# Side-chain substitutions in a minibinder against a hydrogenase maturation protease

A phenylalanine on a loop, close to a helix bearing both glutamates and greasy side chains, was the landmark of the site studied here. The target was a hydrogenase maturation protease from a Chloroflexaceae bacterium, and the binder was a 69-residue miniprotein with three helices.

Target sequence: MKLFIAPLVIGVGNALRGDDSAGLLVAQRLQARLPTLHIETASGEGVTLMELWAGAALVWVIDAVSSGAAVGTIHRLDVGTQRIPARFFHYSTHAFGVAEAIEMARVLGNLPPTMIVYGIEGRAYTMGAALSPEVAQAIDQVVVQIEAEITALNAAALTHGIDPA

Starting binder: DDDDDDDDAANGNYSRKLLRRLLAKQLVRNIELIEEYKKSDASEEEKEKQIKLIIRKINRIIKLLPLMQ

A model of the two together, with the target as the first chain:
């Protein structure tokens, strides 16, 4: 598929910590399905995230979350219309993480005009833990959903040029 | 540290003051990481590499902090 839009997908997580790899695995599988897609990976440290998305118009961020919902629950958030609580994201060794980066970019006027956050509810985050089956299923679903969203936006851009307002 | 600001973060309410405070905590953590690398068993070459990366991050944070006043 030839892209007439410039999507950026950022997978957030730690490959060595079980369900904390969810965002990284979504990004990896999207890259395999859409080889020309711009994909970045990150630890979730907020200053680095702001640098990765600087100047992008259309961004997806995928991370593991711990919100109290059932394991494998998929949360889709449009951050152009809402703010995300810091406790939404599973684990932050960073005082300034994903939620803080989004809110700082909003305050500075630098937030991408379109940013979608996918949160995948996880269970096991210990070093060396296996991926939970519920999370593996959620990863498959998020990959399909993001590809569908990119495809639909790309088709709309082709039909109407780049959505002229 | 203002307890009202901590409650605001938990509820998704981020002021400029709160964002500045959280970013400053990240700065302090990066300074501490430099000392940890200096004391570590890593090779001098690896220490220099990692400390350079941390200093770059510190410099970026220092540029951002005044914007959150």
């Amino acid at each position: 598929m030839k892209l007439f839009i410039a999507p950026l997908v950022i997978g957030v997580g730690n490959a060595l910590r079980g369900d904390d790899s969810a965002g990284l695995l979504v990004a990896q599988r999207l890259q395999a399905r859409l080889p020309t897609l711009h994909i970045e990976t990150a630890s979730g440290e907020g200053v680095t995230l702001m640098e990765l998305w600087a100047g992008a118009a259309l961004v997806w961020v995928i991370d593991a979350v711990s919100s109290g919902a059932a394991v494998g629950t998929i949360h889709r958030l449009d951050v152009g219309t809402q703010r995300i609580p810091a406790r939404f994201f599973h684990y932050s060794t960073h005082a300034f993480g994903v939620a803080e980066a989004i809110e700082m970019a909003r305050v500075l006027g630098n937030l991408p005009p379109t940013m979608i956050v996918y949160g995948i509810e996880g269970r096991a985050y210990t070093m060396g833990a296996a991926l939970s089956p519920e999370v593996a299923q959620a990863i498959d679903q998020v990959v399909v959903q993001i590809e569908a969203e990119i495809t639909a936006l790309n088709a709309a851009a082709l039909t109407h040029g780049i959505d002229p307002a | 540290d203002d307890d009202d600001d901590d409650d605001d973060a938990a509820n998704g309410n981020y002021s400029r003051k709160l964002l500045r405070r959280l970013l400053a905590k990240q700065l302090v953590r990066n300074i501490e990481l430099i000392e940890e690398y200096k004391k570590s068993d890593a090779s001098e070459e690896e220490k220099e590499k990692q400390i350079k990366l941390i200093i770059r991050k510190i410099n970026r944070i220092i540029k951002l902090l005044p914007l959150m006043q």

All structures, and all verdicts on whether binding rose, fell or held steady, came from computation rather than measurement. Each variant was compared with the reference, the best design up to that point, and replaced it only by coming out ahead. Substitutions always refer to the binder.

Variant 1. L19F and L22F enlarged two leucines on the binder's second helix. L19 had rested against target E100, E103 and M104, and L22 against E100. The pair came out far behind in the prediction, and no reliable binding pose emerged. The rings may have been too bulky to lie against the target helix, though their separate effects were unknown.

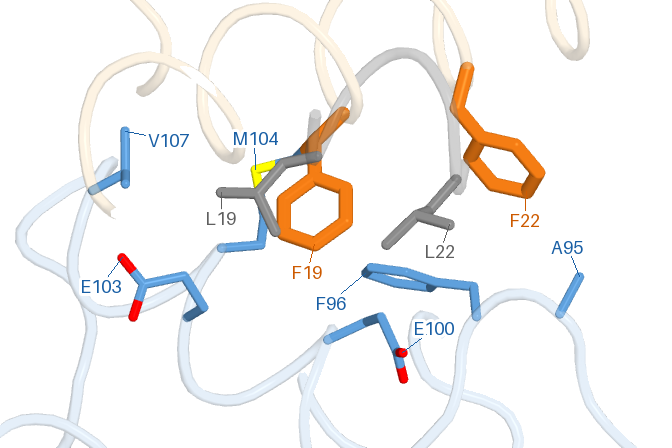
L19F and L22F near target E100, E103 and M104, with old side chains in gray, new ones in orange and target residues in blue. The close-ups each come from a single predicted structure, whose polar contacts are dashed; the text goes by what most predictions agree on, which may be fewer bonds.

Variant 2. A10G altered a first-helix alanine that grazed target P85, and L22V shortened the leucine lying on target E100. The calculation strongly disfavored the combination and could not place the binder with confidence. Glycine and valine both suit helices less well than the residues they replaced, so either might have loosened the fold.

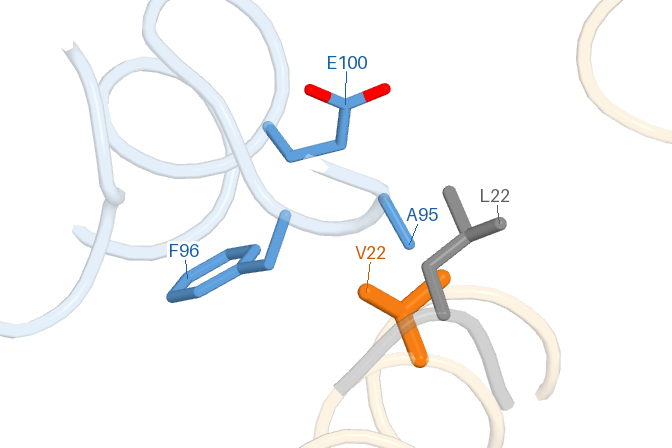
L22V beside target A95, F96 and E100.

Variant 3. R60I replaced a third-helix arginine that lay against target E51 and formed a salt bridge with it. The predicted effect was positive, and this became the reference. I60 packed on both V47 and E51 of the target, while binder K57 gained a hydrogen bond to target T48. Covering the nonpolar V47 was probably worth more than the ion pair, since salt bridges at a protein surface must compete with water.

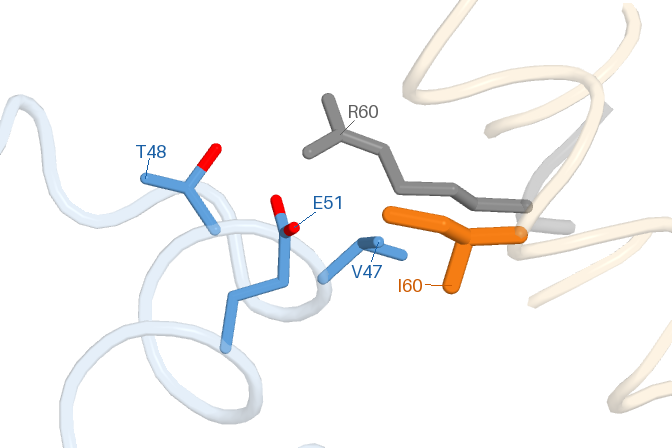
R60I with target V47, T48 and E51.

Variant 4. K25P changed a second-helix lysine that only brushed target A95, and I60L reshaped the side chain covering target V47 and E51. Together they were predicted to destabilize the complex severely, leaving no dependable pose. Proline lacks the backbone hydrogen that a helix needs and was the likelier cause, so little could be concluded about leucine at position 60.

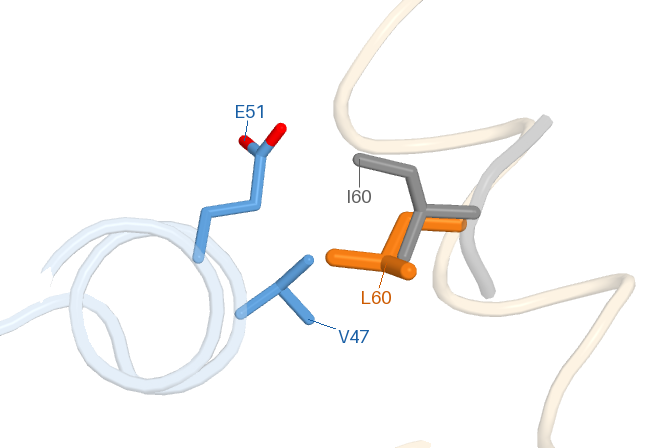
I60L near target V47 and E51, with the variant laid onto the earlier design's pose.

Variant 5. L22K put a positive charge where leucine had touched target E100, and N30F put a ring farther along the second helix, where asparagine had no lasting target contact. This variant came out ahead in the prediction and became the reference. K22 kept the packing on E100 and added a salt bridge, although binder Y14 lost its hydrogen bond to that glutamate. F30 settled against target E45. Lysine's hydrocarbon stem and charged tip plausibly suited E100, but the gain could have come from either substitution.

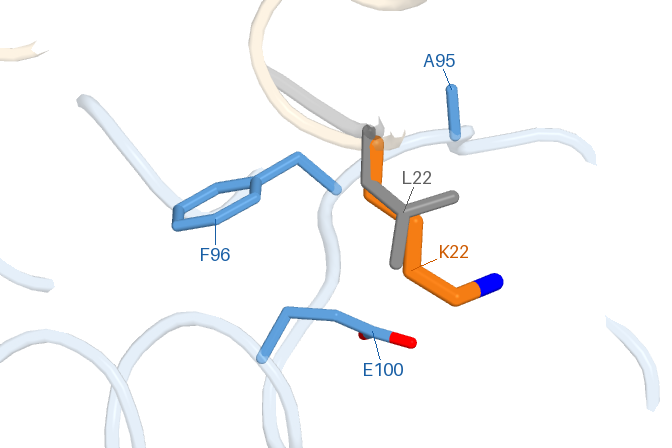
L22K beside target A95, F96 and E100.

Variant 6. R29Q changed a second-helix arginine with no stable partner on the target. M68L shortened a third-helix methionine that spanned target M104, V107 and L108. The predicted effect was about neutral, and neither was kept. Q29 hydrogen-bonded to the backbone of target T93 and A95 and packed on H94 and A95, whereas L68 reached only M104. A gain at the loop may have offset a loss on the hydrophobic patch.

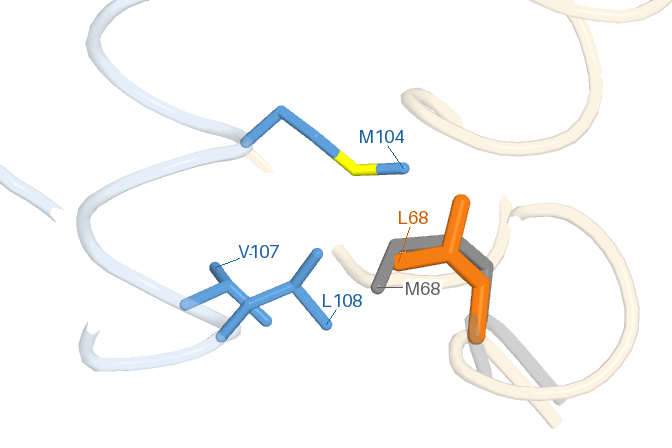
M68L with target M104, V107 and L108.

Variant 7. I31K introduced a charge at a second-helix position that made no persistent contact with the target. The calculation neither favored nor disfavored it, and the reference stood. The lysine found no partner either, as would be expected of a position outside the interface.

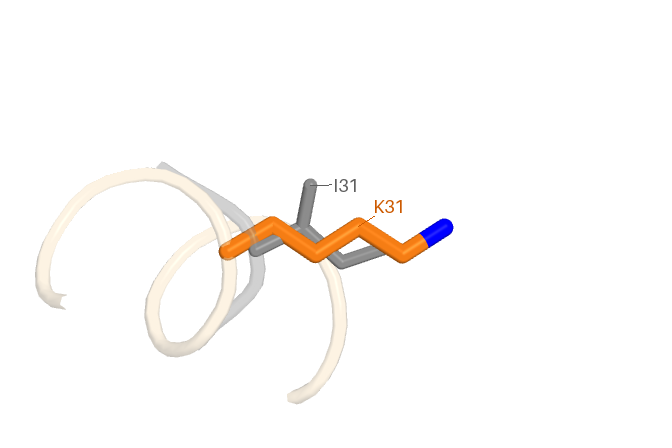
I31K, with no target residue close enough to be drawn.

Variant 8. L23W enlarged the second-helix leucine lying against target F96 and M104. K57L removed a third-helix lysine that formed a salt bridge with target E45, packed on V47 and hydrogen-bonded to T48. The calculation heavily disfavored this pair and yielded no trustworthy pose. Tryptophan may have crowded the nonpolar contact, and leucine could supply neither of the lysine's polar interactions.

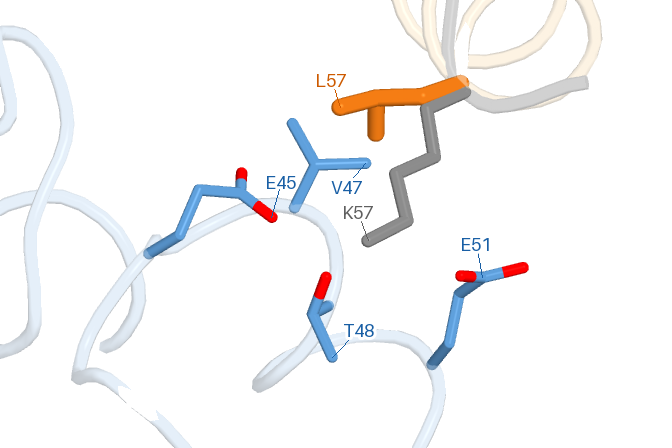
K57L near target E45, V47 and T48, with the variant laid onto the earlier design's pose.

Variant 9. L64F enlarged a third-helix leucine that lightly touched target M50 and L108, while M68Q made the residue on target M104, V107 and L108 polar. A large destabilization of the complex was predicted. F64 packed on M50 and L108, and binder F30 reached target V47, but Q68 held no steady contact, and binder Q26 lost its hydrogen bond to the backbone of target F96. Uncovering the hydrophobic patch was a plausible cost, although the new ring might also have shifted the binder.

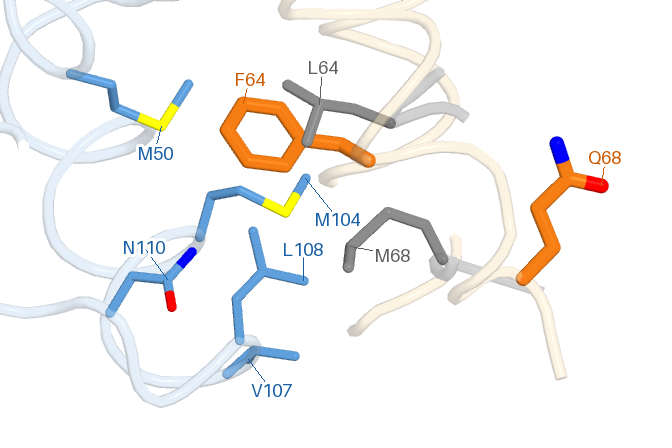
L64F and M68Q with target M50, M104, V107 and L108.

Variant 10. L19A trimmed the leucine on target E100, E103 and M104 to a methyl group. The predicted effect was strongly negative, with no convincing pose. Alanine is comfortable in helices, so the loss pointed to the packing of the leucine itself, probably against the methionine and the nonpolar stems of the glutamates.

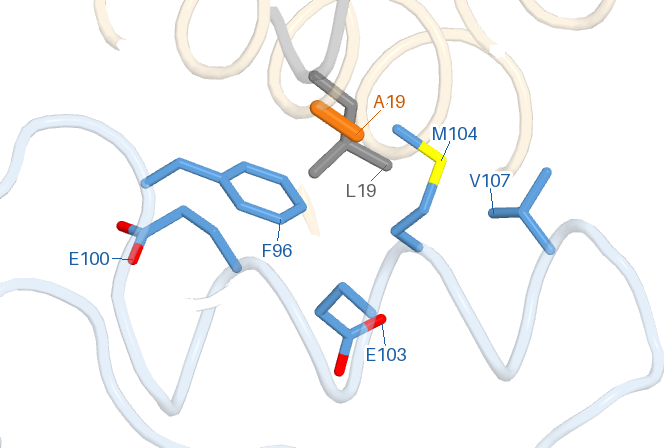
L19A facing target E100, E103 and M104.

Variant 11. L19Q placed an amide where leucine had met target E100, E103 and M104, and L23Y placed a phenol where leucine had met F96 and M104. In the prediction the variant came out far behind, and its position on the target was uncertain. Both substitutions brought polar groups toward M104, where shedding water may have been costly.

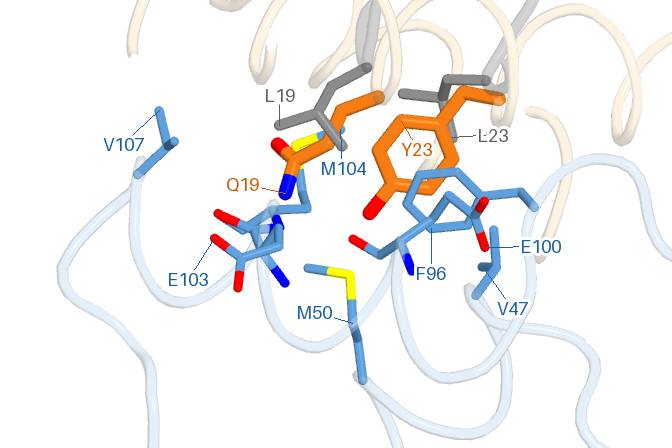
L19Q and L23Y near target F96, E100, E103 and M104, with the variant laid onto the earlier design's pose.

Variant 12. L19P put proline in place of the leucine contacting target E100, E103 and M104, and L64Y enlarged the leucine skimming M50 and L108. The complex was predicted to be greatly destabilized, and no pose could be relied on. Proline probably both removed the leucine's packing and distorted the second helix, which obscured any effect of the tyrosine.

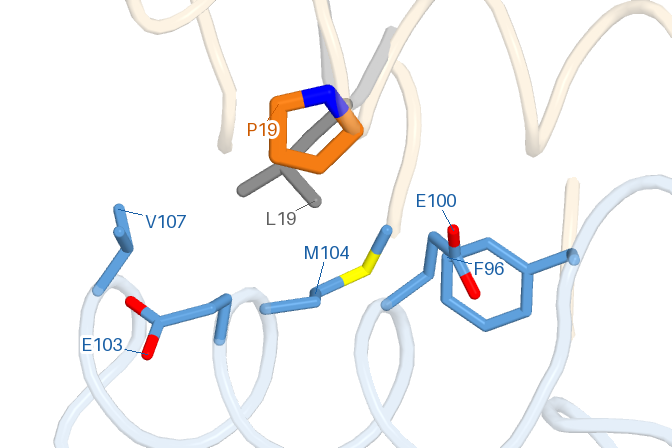
L19P facing target E100, E103 and M104.

Variant 13. L19K offered a positive charge to target E100 and E103, which the leucine had touched along with M104. It was strongly disfavored by the calculation, which found no secure placement for the binder. Nearby glutamates were therefore not enough to make a lysine welcome. As with alanine, the likely problem was the loss of leucine's close, nonpolar fit.

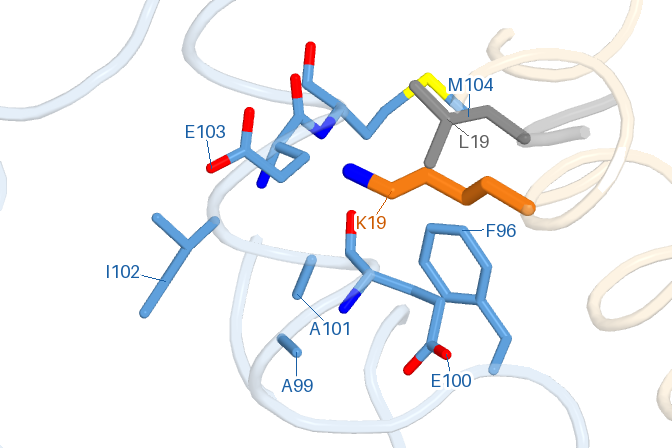
L19K near target E100, E103 and M104, with the variant laid onto the earlier design's pose.

Variant 14. I60N exchanged the isoleucine on target V47 and E51 for a small polar residue. It came out behind in the prediction and was dropped. N60 hydrogen-bonded to E51 but no longer packed on V47. Arginine and asparagine had now both engaged the glutamate, missed the valine and trailed isoleucine, suggesting that nonpolar coverage mattered more here.

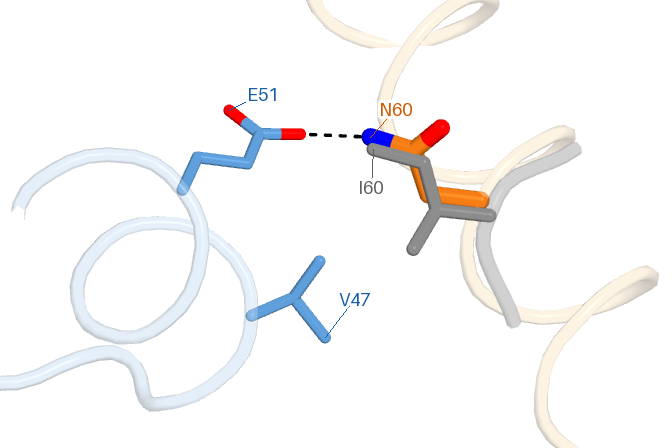
I60N with target V47 and E51.

Variant 15. L23F and K57Y introduced aromatic rings in place of the leucine on target F96 and M104 and the lysine on E45, V47 and T48. The predicted effect was sharply negative, and the model gave no credible pose. Excess bulk at position 23 or the missing charge at 57 could each have been responsible, just as in variant 8.

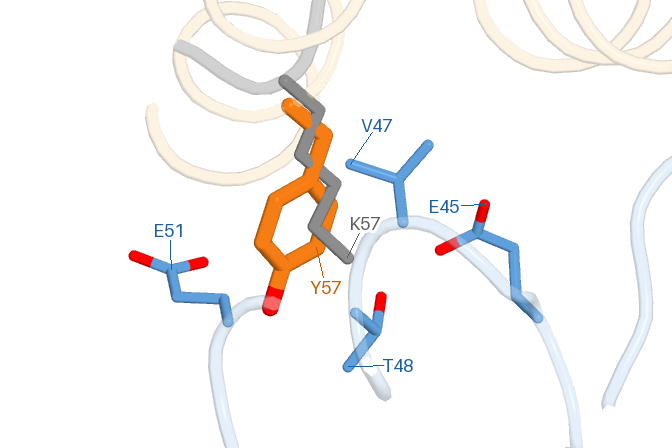
K57Y near target E45, V47 and T48.

Variant 16. N13D added a negative charge in the binder's first loop, where asparagine hydrogen-bonded to target R83. Predicted binding was essentially unchanged, so the asparagine stayed. D13 formed a salt bridge with R83, but the greater cost of pulling a charge out of water may have cancelled the added attraction.

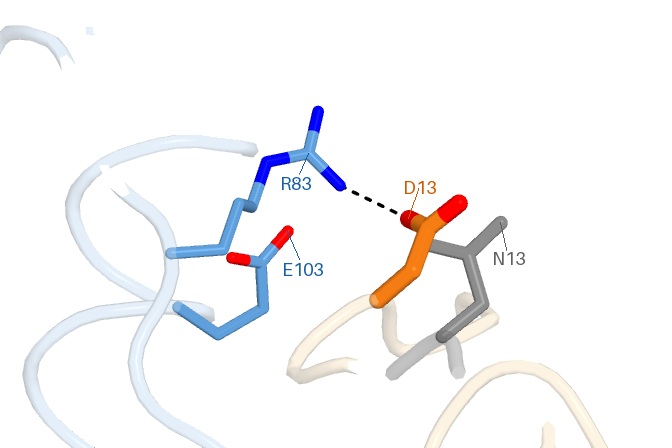
N13D with target R83 and E103.

Variant 17. L64V shrank the leucine that made glancing contact with target M50 and L108. The variant came out about level in the prediction and was not adopted. V64 packed on target M104 and L108, and binder Y14, Q26 and F30 picked up contacts with target A99, E45 and V47, respectively. The added contacts did not explain the flat result.

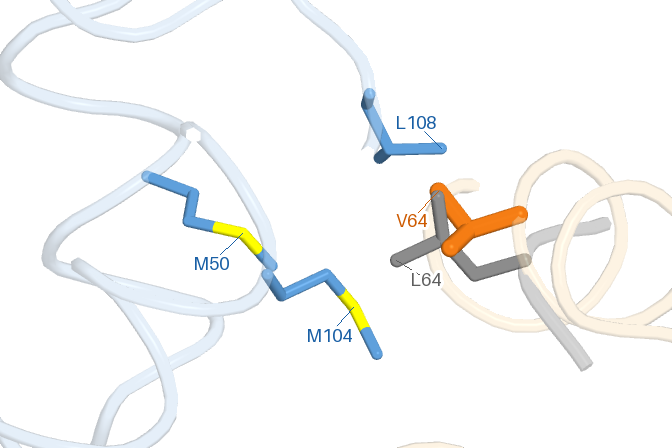
L64V with target M50, M104 and L108.

Variant 18. L18Y and R29Q changed two second-helix residues, neither of which had a steady hold on the target. They were predicted to stabilize the complex and entered the reference. Y18 packed on target E100 and hydrogen-bonded to it, while Q29 bonded to the backbone of target T93 and A95 and packed on A95. Hydrogen bonds also appeared from the binder's A10 backbone and N11 to target R87, and from binder Y14 to the target's I84 backbone. In exchange, binder K22 lost its salt bridge to E100, Y14 its packing on E100, and R16 its packing on target V107. Tyrosine and glutamine seemed well matched to a carboxylate and to free loop backbone, but neither was tested alone.

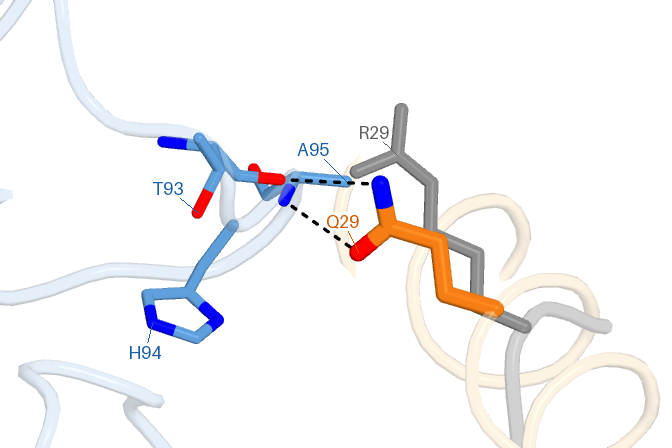
R29Q beside target T93, H94 and A95.

Variant 19. A10Q lengthened the alanine whose backbone hydrogen-bonded to target R87, and L23D put an acid in place of the leucine on target F96 and M104. The calculation placed this variant far behind, without a well-defined pose. A charge pressed against nonpolar side chains was the more obvious liability, though glutamine's part could not be separated.

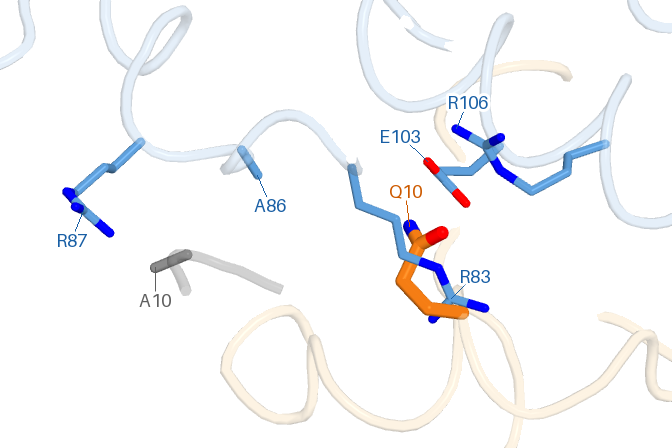
A10Q near target R83, A86 and R87, with the variant laid onto the earlier design's pose.

The best design overall was variant 18, which carried L18Y, L22K, R29Q, N30F and R60I. It came out far ahead of the starting binder in the prediction, and its interface was modelled with confidence.

Final binder: DDDDDDDDAANGNYSRKYLRRKLAKQLVQFIELIEEYKKSDASEEEKEKQIKLIIRKINIIIKLLPLMQ

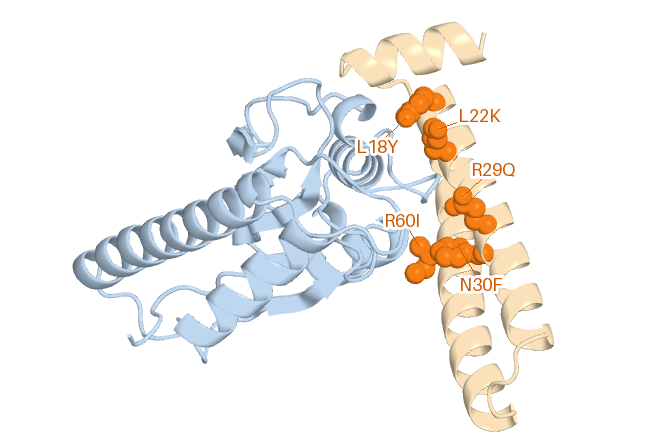
The whole final complex, with the target in pale blue, the binder in pale orange and the side chains that differ from the start as orange spheres.

The predictions favored a nonpolar center, with binder L19 and L23 against target M104, and L23 also against F96. Every variant that altered either leucine fell far behind, although only position 19 was tested alone. They also favored isoleucine at binder position 60 over target V47, and appeared to prefer a hydrophobic residue at 68, with methionine reaching both M104 and V107 of the target.

Around that center, the favored design met target E100 with Y18 and K22, the backbone of the target's T93–F96 loop with Q26 and Q29, and target E45 with K57 and F30. Binder residues 9 to 11 and Y14 hydrogen-bonded to the target's I84–R87 stretch. These assignments rested on modelled contacts and paired substitutions, so they were less certain. Binder positions 13, 31 and 64 tolerated aspartate, lysine and valine, respectively, without predicted gain.

The calculations argued against shrinking or charging L19 and against polar residues at 60. More tentatively, they disfavored rings or polar groups at 19 and 23, glutamine at 68, removal of K57 and proline within the second helix. Where this target offered a greasy surface beside a charged one, the predictions generally favored covering the greasy surface first.